# Fitting a minibinder to a Bacillus DUF2247 protein

A tryptophan is the most distinctive residue of this site on a DUF2247 family protein from Bacillus. It belongs to a mostly helical surface where leucine, isoleucine and alanine side chains lie among polar and acidic neighbors. The binder is a 63-residue miniprotein. All the structures and binding effects described here are computed, and none has been measured.

Target sequence: MQERSENIMYSYKIFKTYRLQYSWSTLLTGLKLGLLSIEEIDTYAANYLIDNPHVSDDVLLELTWGKCDKEKAIELIETIVMDLAIPWNGDVEERKWKYCILMSMREKNNDYDALLENIANLYSDFNYPDDMKGFIYYLEPDDGYDPSKYTKSENIKRLINKLDSFLQSEQKALQEV

Starting binder: MSDDEERRRLLSQIRDVVARSGGNEELQELLRRVEAVYAQGELTVIALEALLQLAIYRARRSR

Modelled complex:
Amino acid sequence: MQERSENIMYSYKIFKTYRLQYSWSTLLTGLKLGLLSIEEIDTYAANYLIDNPHVSDDVLLELTWGKCDKEKAIELIETIVMDLAIPWNGDVEERKWKYCILMSMREKNNDYDALLENIANLYSDFNYPDDMKGFIYYLEPDDGYDPSKYTKSENIKRLINKLDSFLQSEQKALQEV
Amino acid sequence: MSDDEERRRLLSQIRDVVARSGGNEELQELLRRVEAVYAQGELTVIALEALLQLAIYRARRSR
């Protein structure tokens, strides 16, 4: 059973869309967190095989050809990560997933109330990361801002501006890893 | 059949699948990349068999 029964699962191509580096370790983290759709893992494996034709790992061939459920895909990708000595920093990979999902929510959601609600749910799903607190609609501001002095529209815009600033900063930080 | 003959046969089959897919951009890009690597002498028979099965599967699920 997925812990995030209401959440959309994502293709690994989300990292292409938002211009972040990704690897088998990124896919593995996404599967473990229930974020990565198992659809198109065979396409990723095929692309990897084409880009690394000297690699003769049987597990890679199996991922290219077979349709694996989530548990099998995790097992096989763990094997690839170990066999190929691919670096894995789970905290960095999770941070990349969080960024891409936030970007996707921001770009696809025209209703700011719905957007802020979805972001608050993501905040909970990622176990309340400190770096998201500035744009969570139900948290008190920590910078002396007084929401009672502004309209609802102004308060929403403030939160969206904080989100946009966060995303810009994250993009720069994550392109270095 | 030699490995070279089998490799040529499998690549030809991949080409046929992509050609019959009616302009599937993902498959056309896959084929382009496969051909480039193949021209360098790479991709084993088994690798080409895996790529063929993927191409067949994707072609059946697209326009």

In the starting model, helix 2 of the binder lays Arg33, Val34 and Val37 against target Ile50. Helix 3 sets Leu51 on target Ala46, Leu49 and Ile50, and Gln53 on the target's tryptophan, Trp65. Binder Glu26, Arg33 and Arg58 form salt bridges with target Lys13, Asp51 and Asp42, respectively. Each candidate is made from the best design so far, the baseline, and compared with it.

## 1. Val37 to Thr and Tyr57 to Trp

Changing Val37 to Thr and Tyr57 to Trp is predicted to impair binding. In the baseline, Val37 of helix 2 rests against target Ile50 and Pro53, and Tyr57 of helix 3 lies against target Lys67. Threonine would bring a hydroxyl into a nonpolar contact, and tryptophan needs more room than tyrosine. Either could be costly, but the candidate cannot be placed reliably, so the cause stays open.

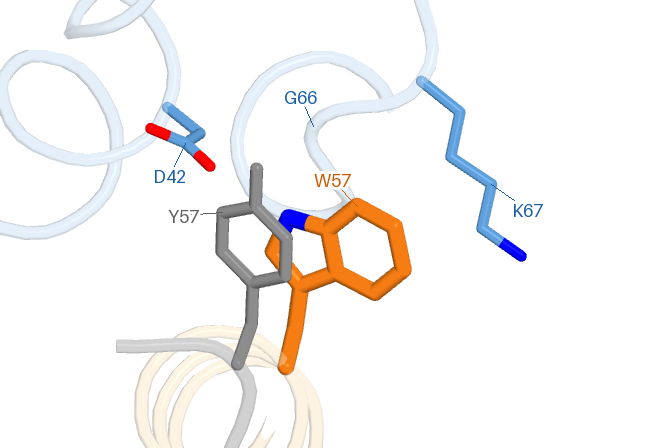
Binder Tyr57 to Trp near target Asp42, Gly66 and Lys67, with the old side chain gray, the new one orange and the target residues blue. These views use one predicted model apiece and draw its polar contacts as dashes; the text follows the consensus of the predictions, so the two can differ.

## 2. Leu30 to Ile and Arg33 to Asn

The calculation disfavors Leu30 to Ile combined with Arg33 to Asn, both in helix 2. Leu30 only grazes the target, whereas Arg33 lies along target Asn47 and Ile50, hydrogen-bonds to that asparagine and pairs with target Asp51. A short, neutral asparagine probably cannot do the same work, although the model gives no trustworthy arrangement and does not separate the two mutations.

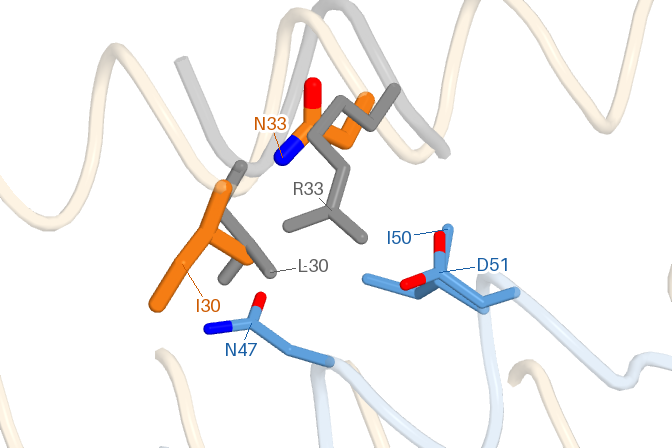
Binder Arg33 to Asn and Leu30 to Ile, with target Asn47, Ile50 and Asp51.

## 3. Leu51 to Glu

Leu51 to Glu comes out far behind in the prediction. This helix 3 leucine covers the nonpolar patch formed by target Ala46, Leu49 and Ile50, and with glutamate there the binder has no well-defined position. The likely difficulty is that a carboxylate would have to shed its water against side chains that offer neither a positive charge nor a hydrogen bond.

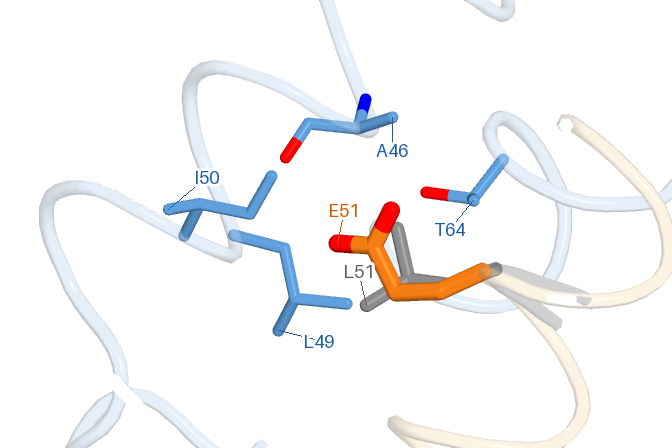
Binder Leu51 to Glu, superimposed on the earlier design's pose, with target Ala46, Leu49, Ile50 and Thr64.

## 4. Ile46 to Glu and Ala47 to Ser

Together, Ile46 to Glu and Ala47 to Ser are predicted to improve binding. Both lie in helix 3. Serine keeps alanine's contact with target Leu49, while glutamate only brushes target Leu61, against which the isoleucine was seated. These contacts do not explain the gain, and this candidate cannot show which mutation supplies it. Both pass into the baseline.

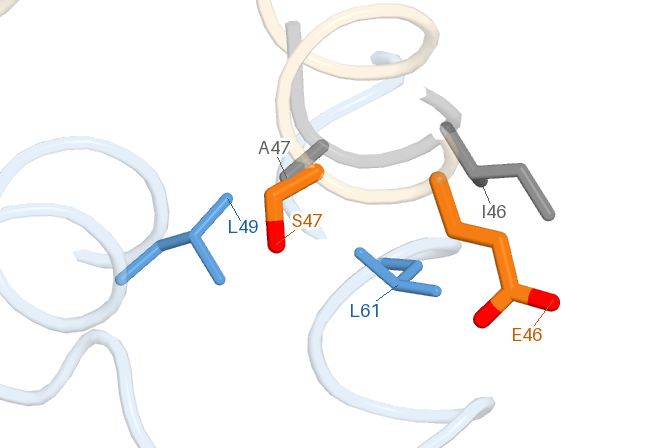
Binder Ala47 to Ser and Ile46 to Glu beside target Leu49 and Leu61.

## 5. Leu51 to Trp and Leu54 to Tyr

Leu51 to Trp with Leu54 to Tyr is computed to be strongly unfavorable. In the baseline, Leu51 occupies the target's nonpolar patch, and Leu54, a turn along helix 3, leans on target Asp42. The variant finds no convincing placement. One or both aromatic rings may be too bulky to let the helix settle, but their effects cannot be told apart here.

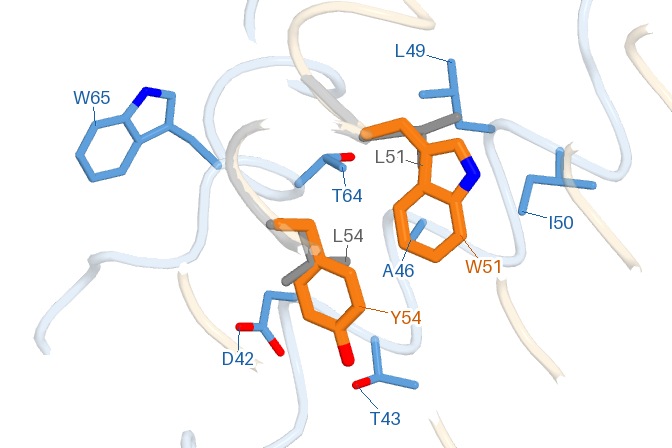
Binder Leu51 to Trp and Leu54 to Tyr, superimposed on the earlier design's pose, with target residues including Asp42, Ala46, Leu49, Ile50 and Trp65.

## 6. Gln53 to Asn

Gln53 to Asn is favored by the calculation. Shorter by one methylene, this helix 3 side chain still lies against target Trp65 and now also hydrogen-bonds to its backbone. The shorter reach plausibly puts the amide at a suitable distance, with less flexibility to lose on binding. Although binder Tyr57 gives up its contact with target Lys67, Asn53 is carried forward.

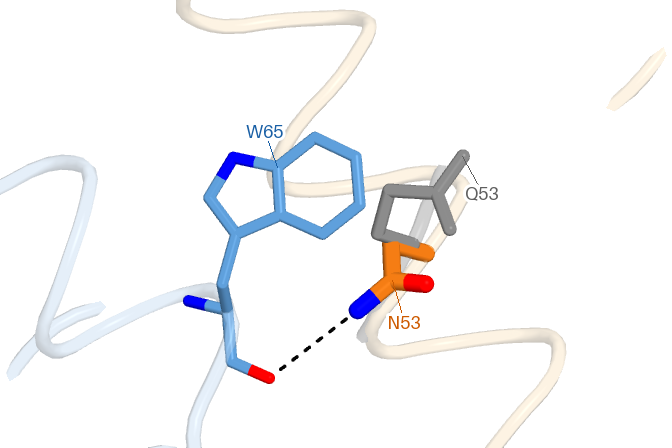
Binder Gln53 to Asn beside target Trp65.

## 7. Leu54 to Ala

Trimming Leu54 to Ala is predicted to impair binding. The leucine's contact with target Asp42 disappears, and the remaining methyl group scarcely reaches target Thr64. Elsewhere, binder Arg61 gains a salt bridge with target Asp42, while binder Ala50 loses a contact it has in the baseline with target Trp65. The new ion pair apparently does not make up for the lost packing.

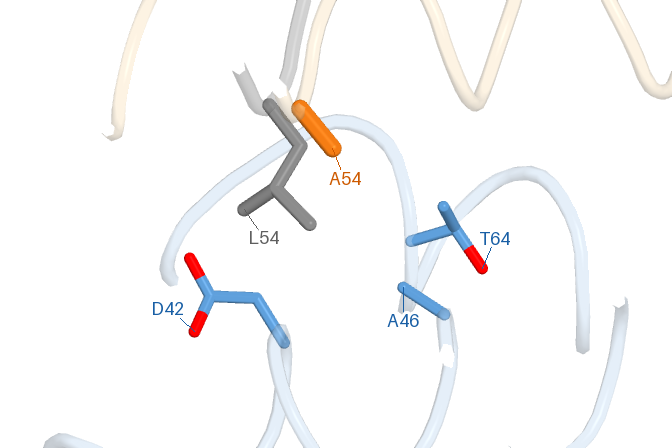
Binder Leu54 to Ala, with target Asp42, Ala46 and Thr64.

## 8. Glu42 to Val

Glu42 to Val comes out behind in the prediction. From the loop between binder helices 2 and 3, the glutamate lies against target Pro53 and His54 and hydrogen-bonds to the histidine. Valine keeps only the proline contact. It lacks both the length and the polar tip that engage the histidine, which probably accounts for the result.

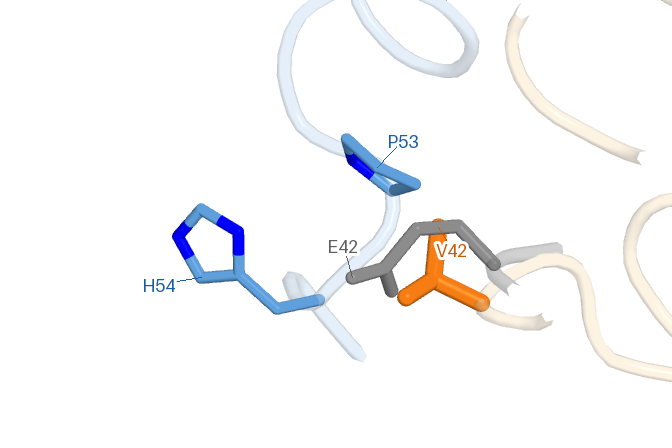
Binder Glu42 to Val next to target Pro53 and His54.

## 9. Val37 to Phe

The calculation strongly disfavors Val37 to Phe. The helix 2 valine fits against target Ile50 and Pro53, whereas the phenylalanine variant cannot be positioned with any certainty. Both side chains are nonpolar, so size and shape are the likely problem. Candidate 1, with threonine here, hints that polarity is also unwelcome, though it carries a second mutation.

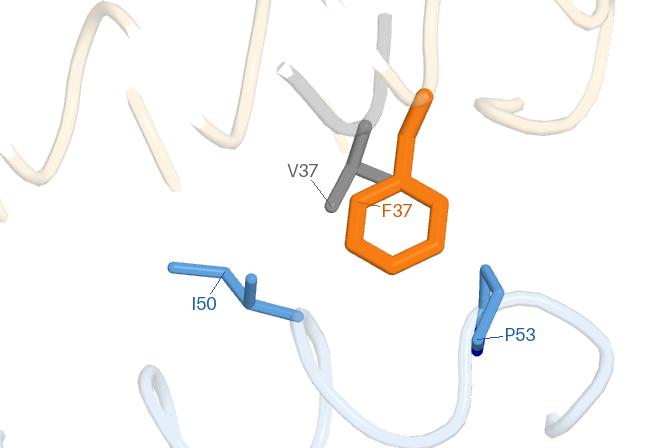
Binder Val37 to Phe, with target Ile50 and Pro53.

## 10. Leu30 to Val and Glu49 to Asp

Shortening Leu30 to Val and Glu49 to Asp is computed to be unfavorable. Before and after, position 30 in helix 2 just skims target Ile50, and position 49 in helix 3 just skims target Trp65. The visible loss is next door, where binder Ala50 comes away from that tryptophan. A small shift of the helix is possible, but the mutated residues' own contacts offer no explanation.

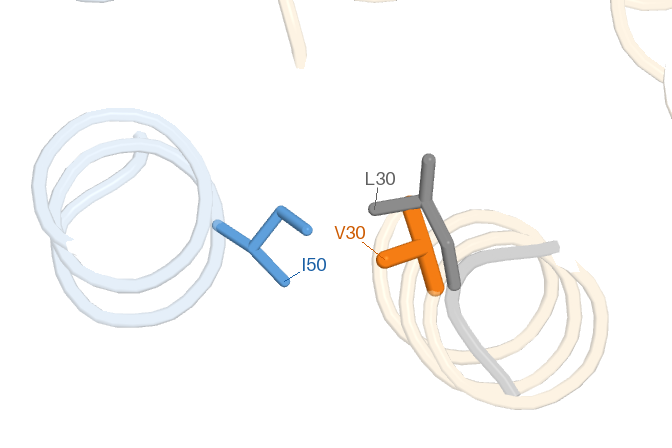
Binder Leu30 to Val near target Ile50.

## 11. Glu26 to Lys and Arg33 to Leu

Glu26 to Lys plus Arg33 to Leu is predicted to impair binding severely. With these helix 2 mutations the binder sits differently on the target. Lys26 forms a salt bridge with target Asp42, whereas the baseline's glutamate only brushes target Thr43. Leu33 still meets target Ile50 but loses the arginine's hydrogen bond to target Asn47 and salt bridge with target Asp51. As in candidate 2, losing the arginine is a plausible cause, though the charge reversal could also contribute.

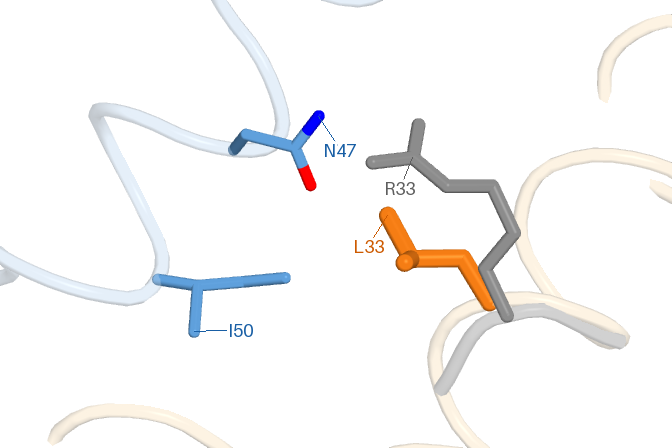
Binder Arg33 to Leu near target Asn47 and Ile50, with the old binder superimposed on the new pose.

## 12. Asn53 to Glu

Asn53 to Glu is disfavored by the calculation. The hydrogen bond to the backbone of target Trp65 goes, and only a glancing contact with that residue remains. Glutamate is about as long as the original glutamine and, unlike either amide, has no side-chain hydrogen bond donor. The three residues seen here suggest that a short, neutral amide suits this spot.

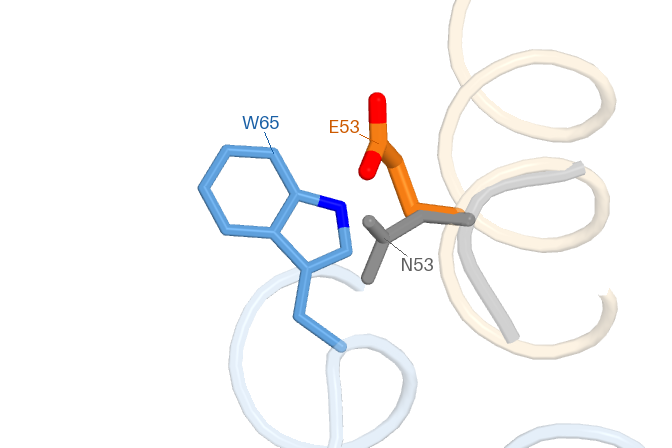
Binder Asn53 to Glu beside target Trp65.

## 13. Glu46 to Val

Glu46 to Val comes out far behind in the prediction. Valine makes firmer contact with target Leu61 than glutamate does, yet two turns along helix 3, binder Asn53 loses both its packing and its hydrogen bond with target Trp65. One reading is that a branched, nonpolar residue here changes how the helix lies, at the expense of a more valuable contact farther along.

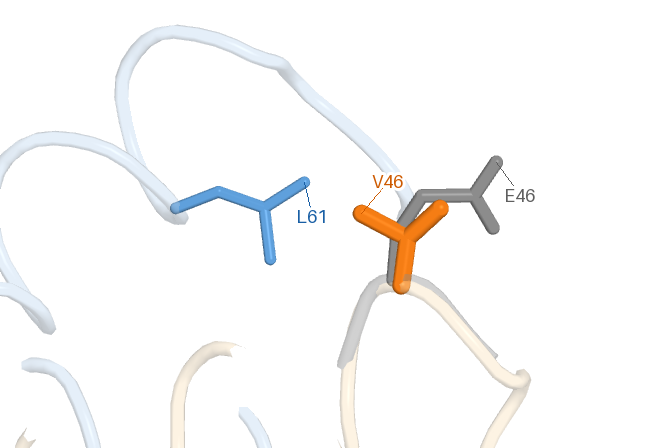
Binder Glu46 to Val next to target Leu61.

## 14. Glu26 to Thr and Ala50 to Leu

Combining Glu26 to Thr with Ala50 to Leu is computed to be highly unfavorable. In the baseline, Glu26 of helix 2 has little contact beyond grazing target Thr43, while Ala50 of helix 3 tucks against target Thr64 and Trp65. Where a methyl group already reaches the target, leucine may well push the surfaces apart. That remains an inference, since no dependable complex emerges and neither mutation is tested alone.

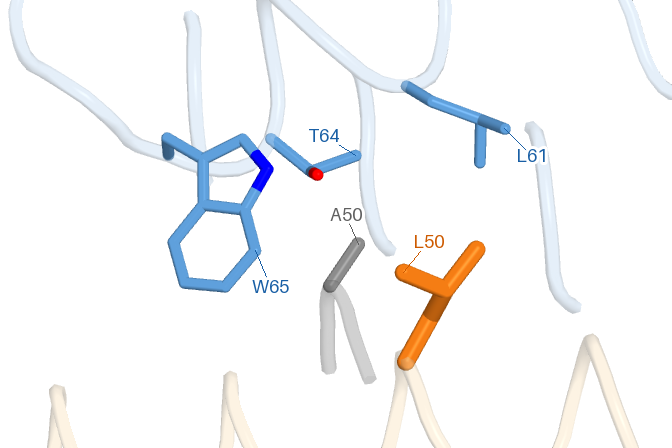
Binder Ala50 to Leu, with target Leu61, Thr64 and Trp65.

## 15. Leu43 to Thr

Leu43 to Thr is predicted to impair binding greatly. This loop leucine makes only marginal contact with target Leu49 and Pro53, yet with threonine the binder's placement becomes uncertain. Such light contacts do not account for so large an effect. The leucine might instead support the turn between the two binding helices.

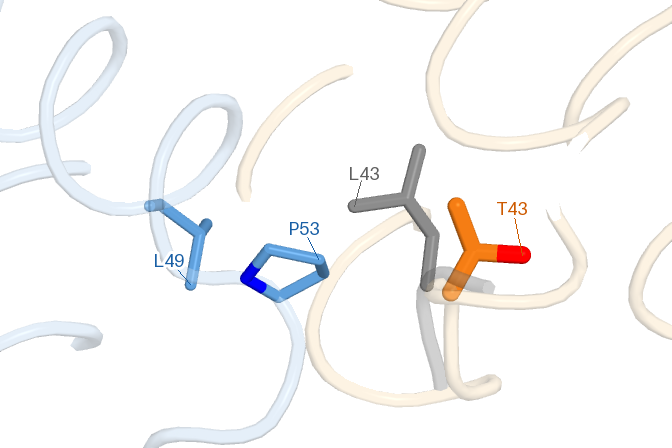
Binder Leu43 to Thr, superimposed on the earlier design's pose, with target Leu49 and Pro53.

## 16. Arg61 to Gln

Arg61 to Gln leaves predicted binding essentially unchanged. Near the end of helix 3, the arginine only just reaches target Glu39, and glutamine has no persistent partner on the target. A peripheral charge, probably well surrounded by water, seems to add little. The baseline keeps Arg61.

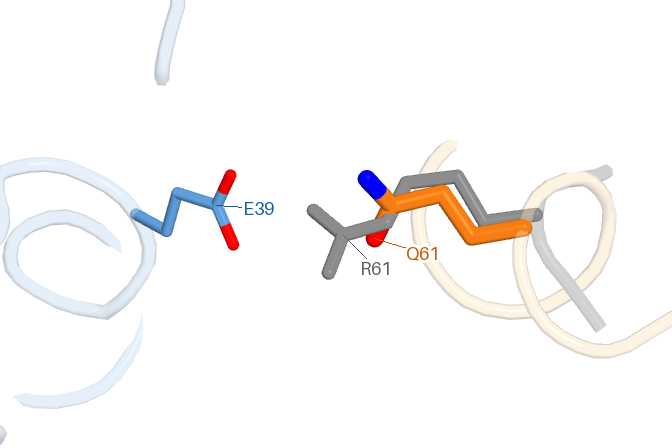
Binder Arg61 to Gln near target Glu39.

## 17. Leu54 to Tyr

Leu54 to Tyr comes out ahead in the prediction and joins the baseline. Where leucine rests only on target Asp42, tyrosine spreads across target Asp42, Thr43 and Ala46 and hydrogen-bonds to the threonine. A broad ring with a polar tip seems well matched to this partly polar surface.

Other contacts adjust: binder Ala50 trades target Trp65 for target Leu61, binder Arg33 loses its packing against target Asn47, and binder Val37 draws away from target Ile50. The result also points to Leu51 to Trp as the probable liability in candidate 5, although that candidate has glutamine at position 53.

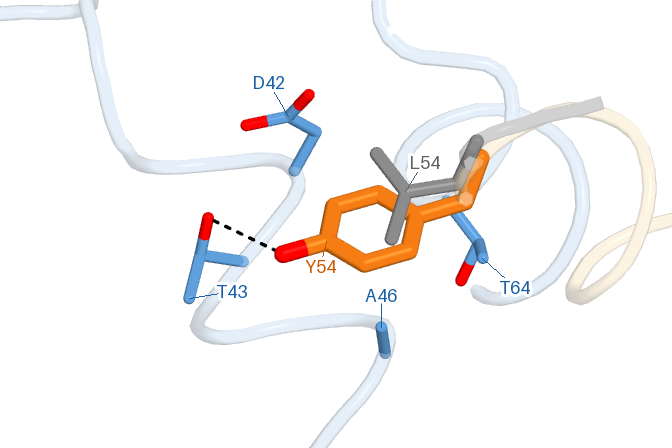
Binder Leu54 to Tyr, with target Asp42, Thr43, Ala46 and Thr64.

## 18. Glu46 to Ile

Glu46 to Ile, a return to the starting residue, is disfavored by the calculation. Glutamate's faint contact with target Leu61 gives way to a faint one with target Ser56. Binder Tyr57 picks up target Gly66, but binder Ser47 leaves target Leu49 and binder Asn53 loses its hydrogen bond to the backbone of target Trp65. As with valine, the cost seems to arise elsewhere along helix 3. This single mutation supports a benefit from Glu46 itself, while the value of Ser47 remains unknown.

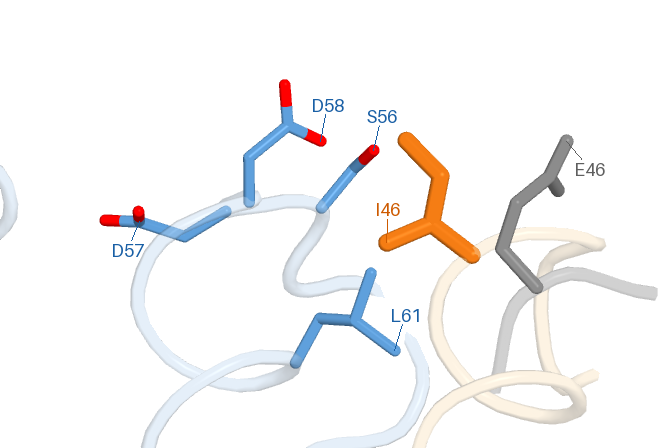
Binder Glu46 to Ile, with target Ser56, Asp57, Asp58 and Leu61.

## 19. Val34 to Ser

Val34 to Ser comes out about level in the prediction. The helix 2 valine sits against target Ile50, which the smaller, polar serine hardly reaches, and binder Ala50 loses its contact with target Leu61. Neither contact appears essential, perhaps because other binder residues also cover the isoleucine. Val34 stays in the baseline.

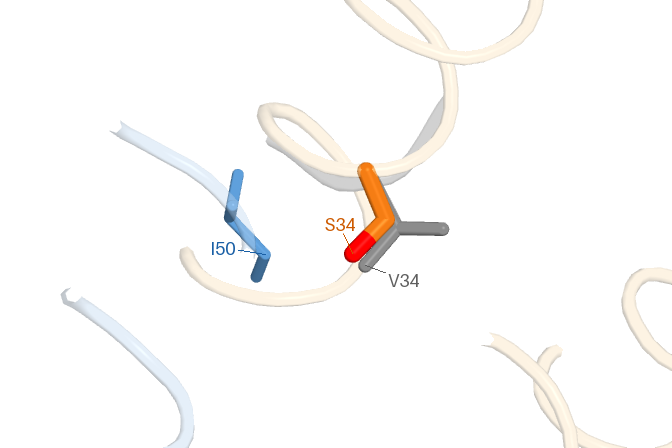
Binder Val34 to Ser beside target Ile50.

## The resulting design

The best design is candidate 17, which carries Ile46 to Glu, Ala47 to Ser, Gln53 to Asn and Leu54 to Tyr, all in helix 3. It comes out far ahead of the starting binder in the prediction, and its interface is modelled with confidence.

Final binder: MSDDEERRRLLSQIRDVVARSGGNEELQELLRRVEAVYAQGELTVESLEALLNYAIYRARRSR

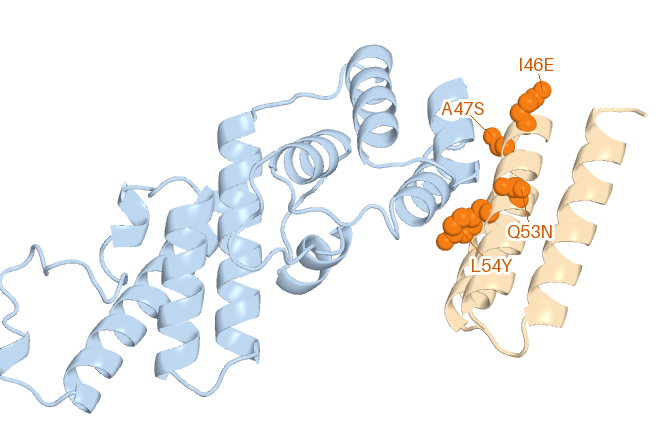
The whole final complex, with the target pale blue, the binder pale orange and the side chains that differ from the start as orange spheres.

## What this target wants from a binder

The predictions favor a nonpolar center built from side chains of moderate size. Binder Leu51 covers target Ala46, Leu49 and Ile50, binder Val37 meets target Pro53, and binder Ala50 fits against target Leu61 and Thr64. Glutamate at binder position 51 and phenylalanine at 37 are strongly disfavored. Tryptophan at 51 and leucine at 50 also look risky, though each is seen only alongside another mutation.

Around that center, the calculation favors polar groups with suitable reach: a short amide at binder position 53 for the backbone of target Trp65, tyrosine at 54 for target Thr43 and its neighbors, and glutamate at 42 for target His54. Binder Arg33 links target Asn47 and Asp51, and both candidates that replace it fall behind. Binder Arg58 engages target Glu39, Asp42 and Thr43 in the model, but no mutation tests its worth.

At the edges, contacts alone are a poor guide. Binder Val34 accepts serine and Arg61 accepts glutamine with little predicted change, whereas two positions that make very little contact matter considerably. The predictions favor keeping leucine rather than threonine at binder position 43, and glutamate rather than valine or isoleucine at binder position 46.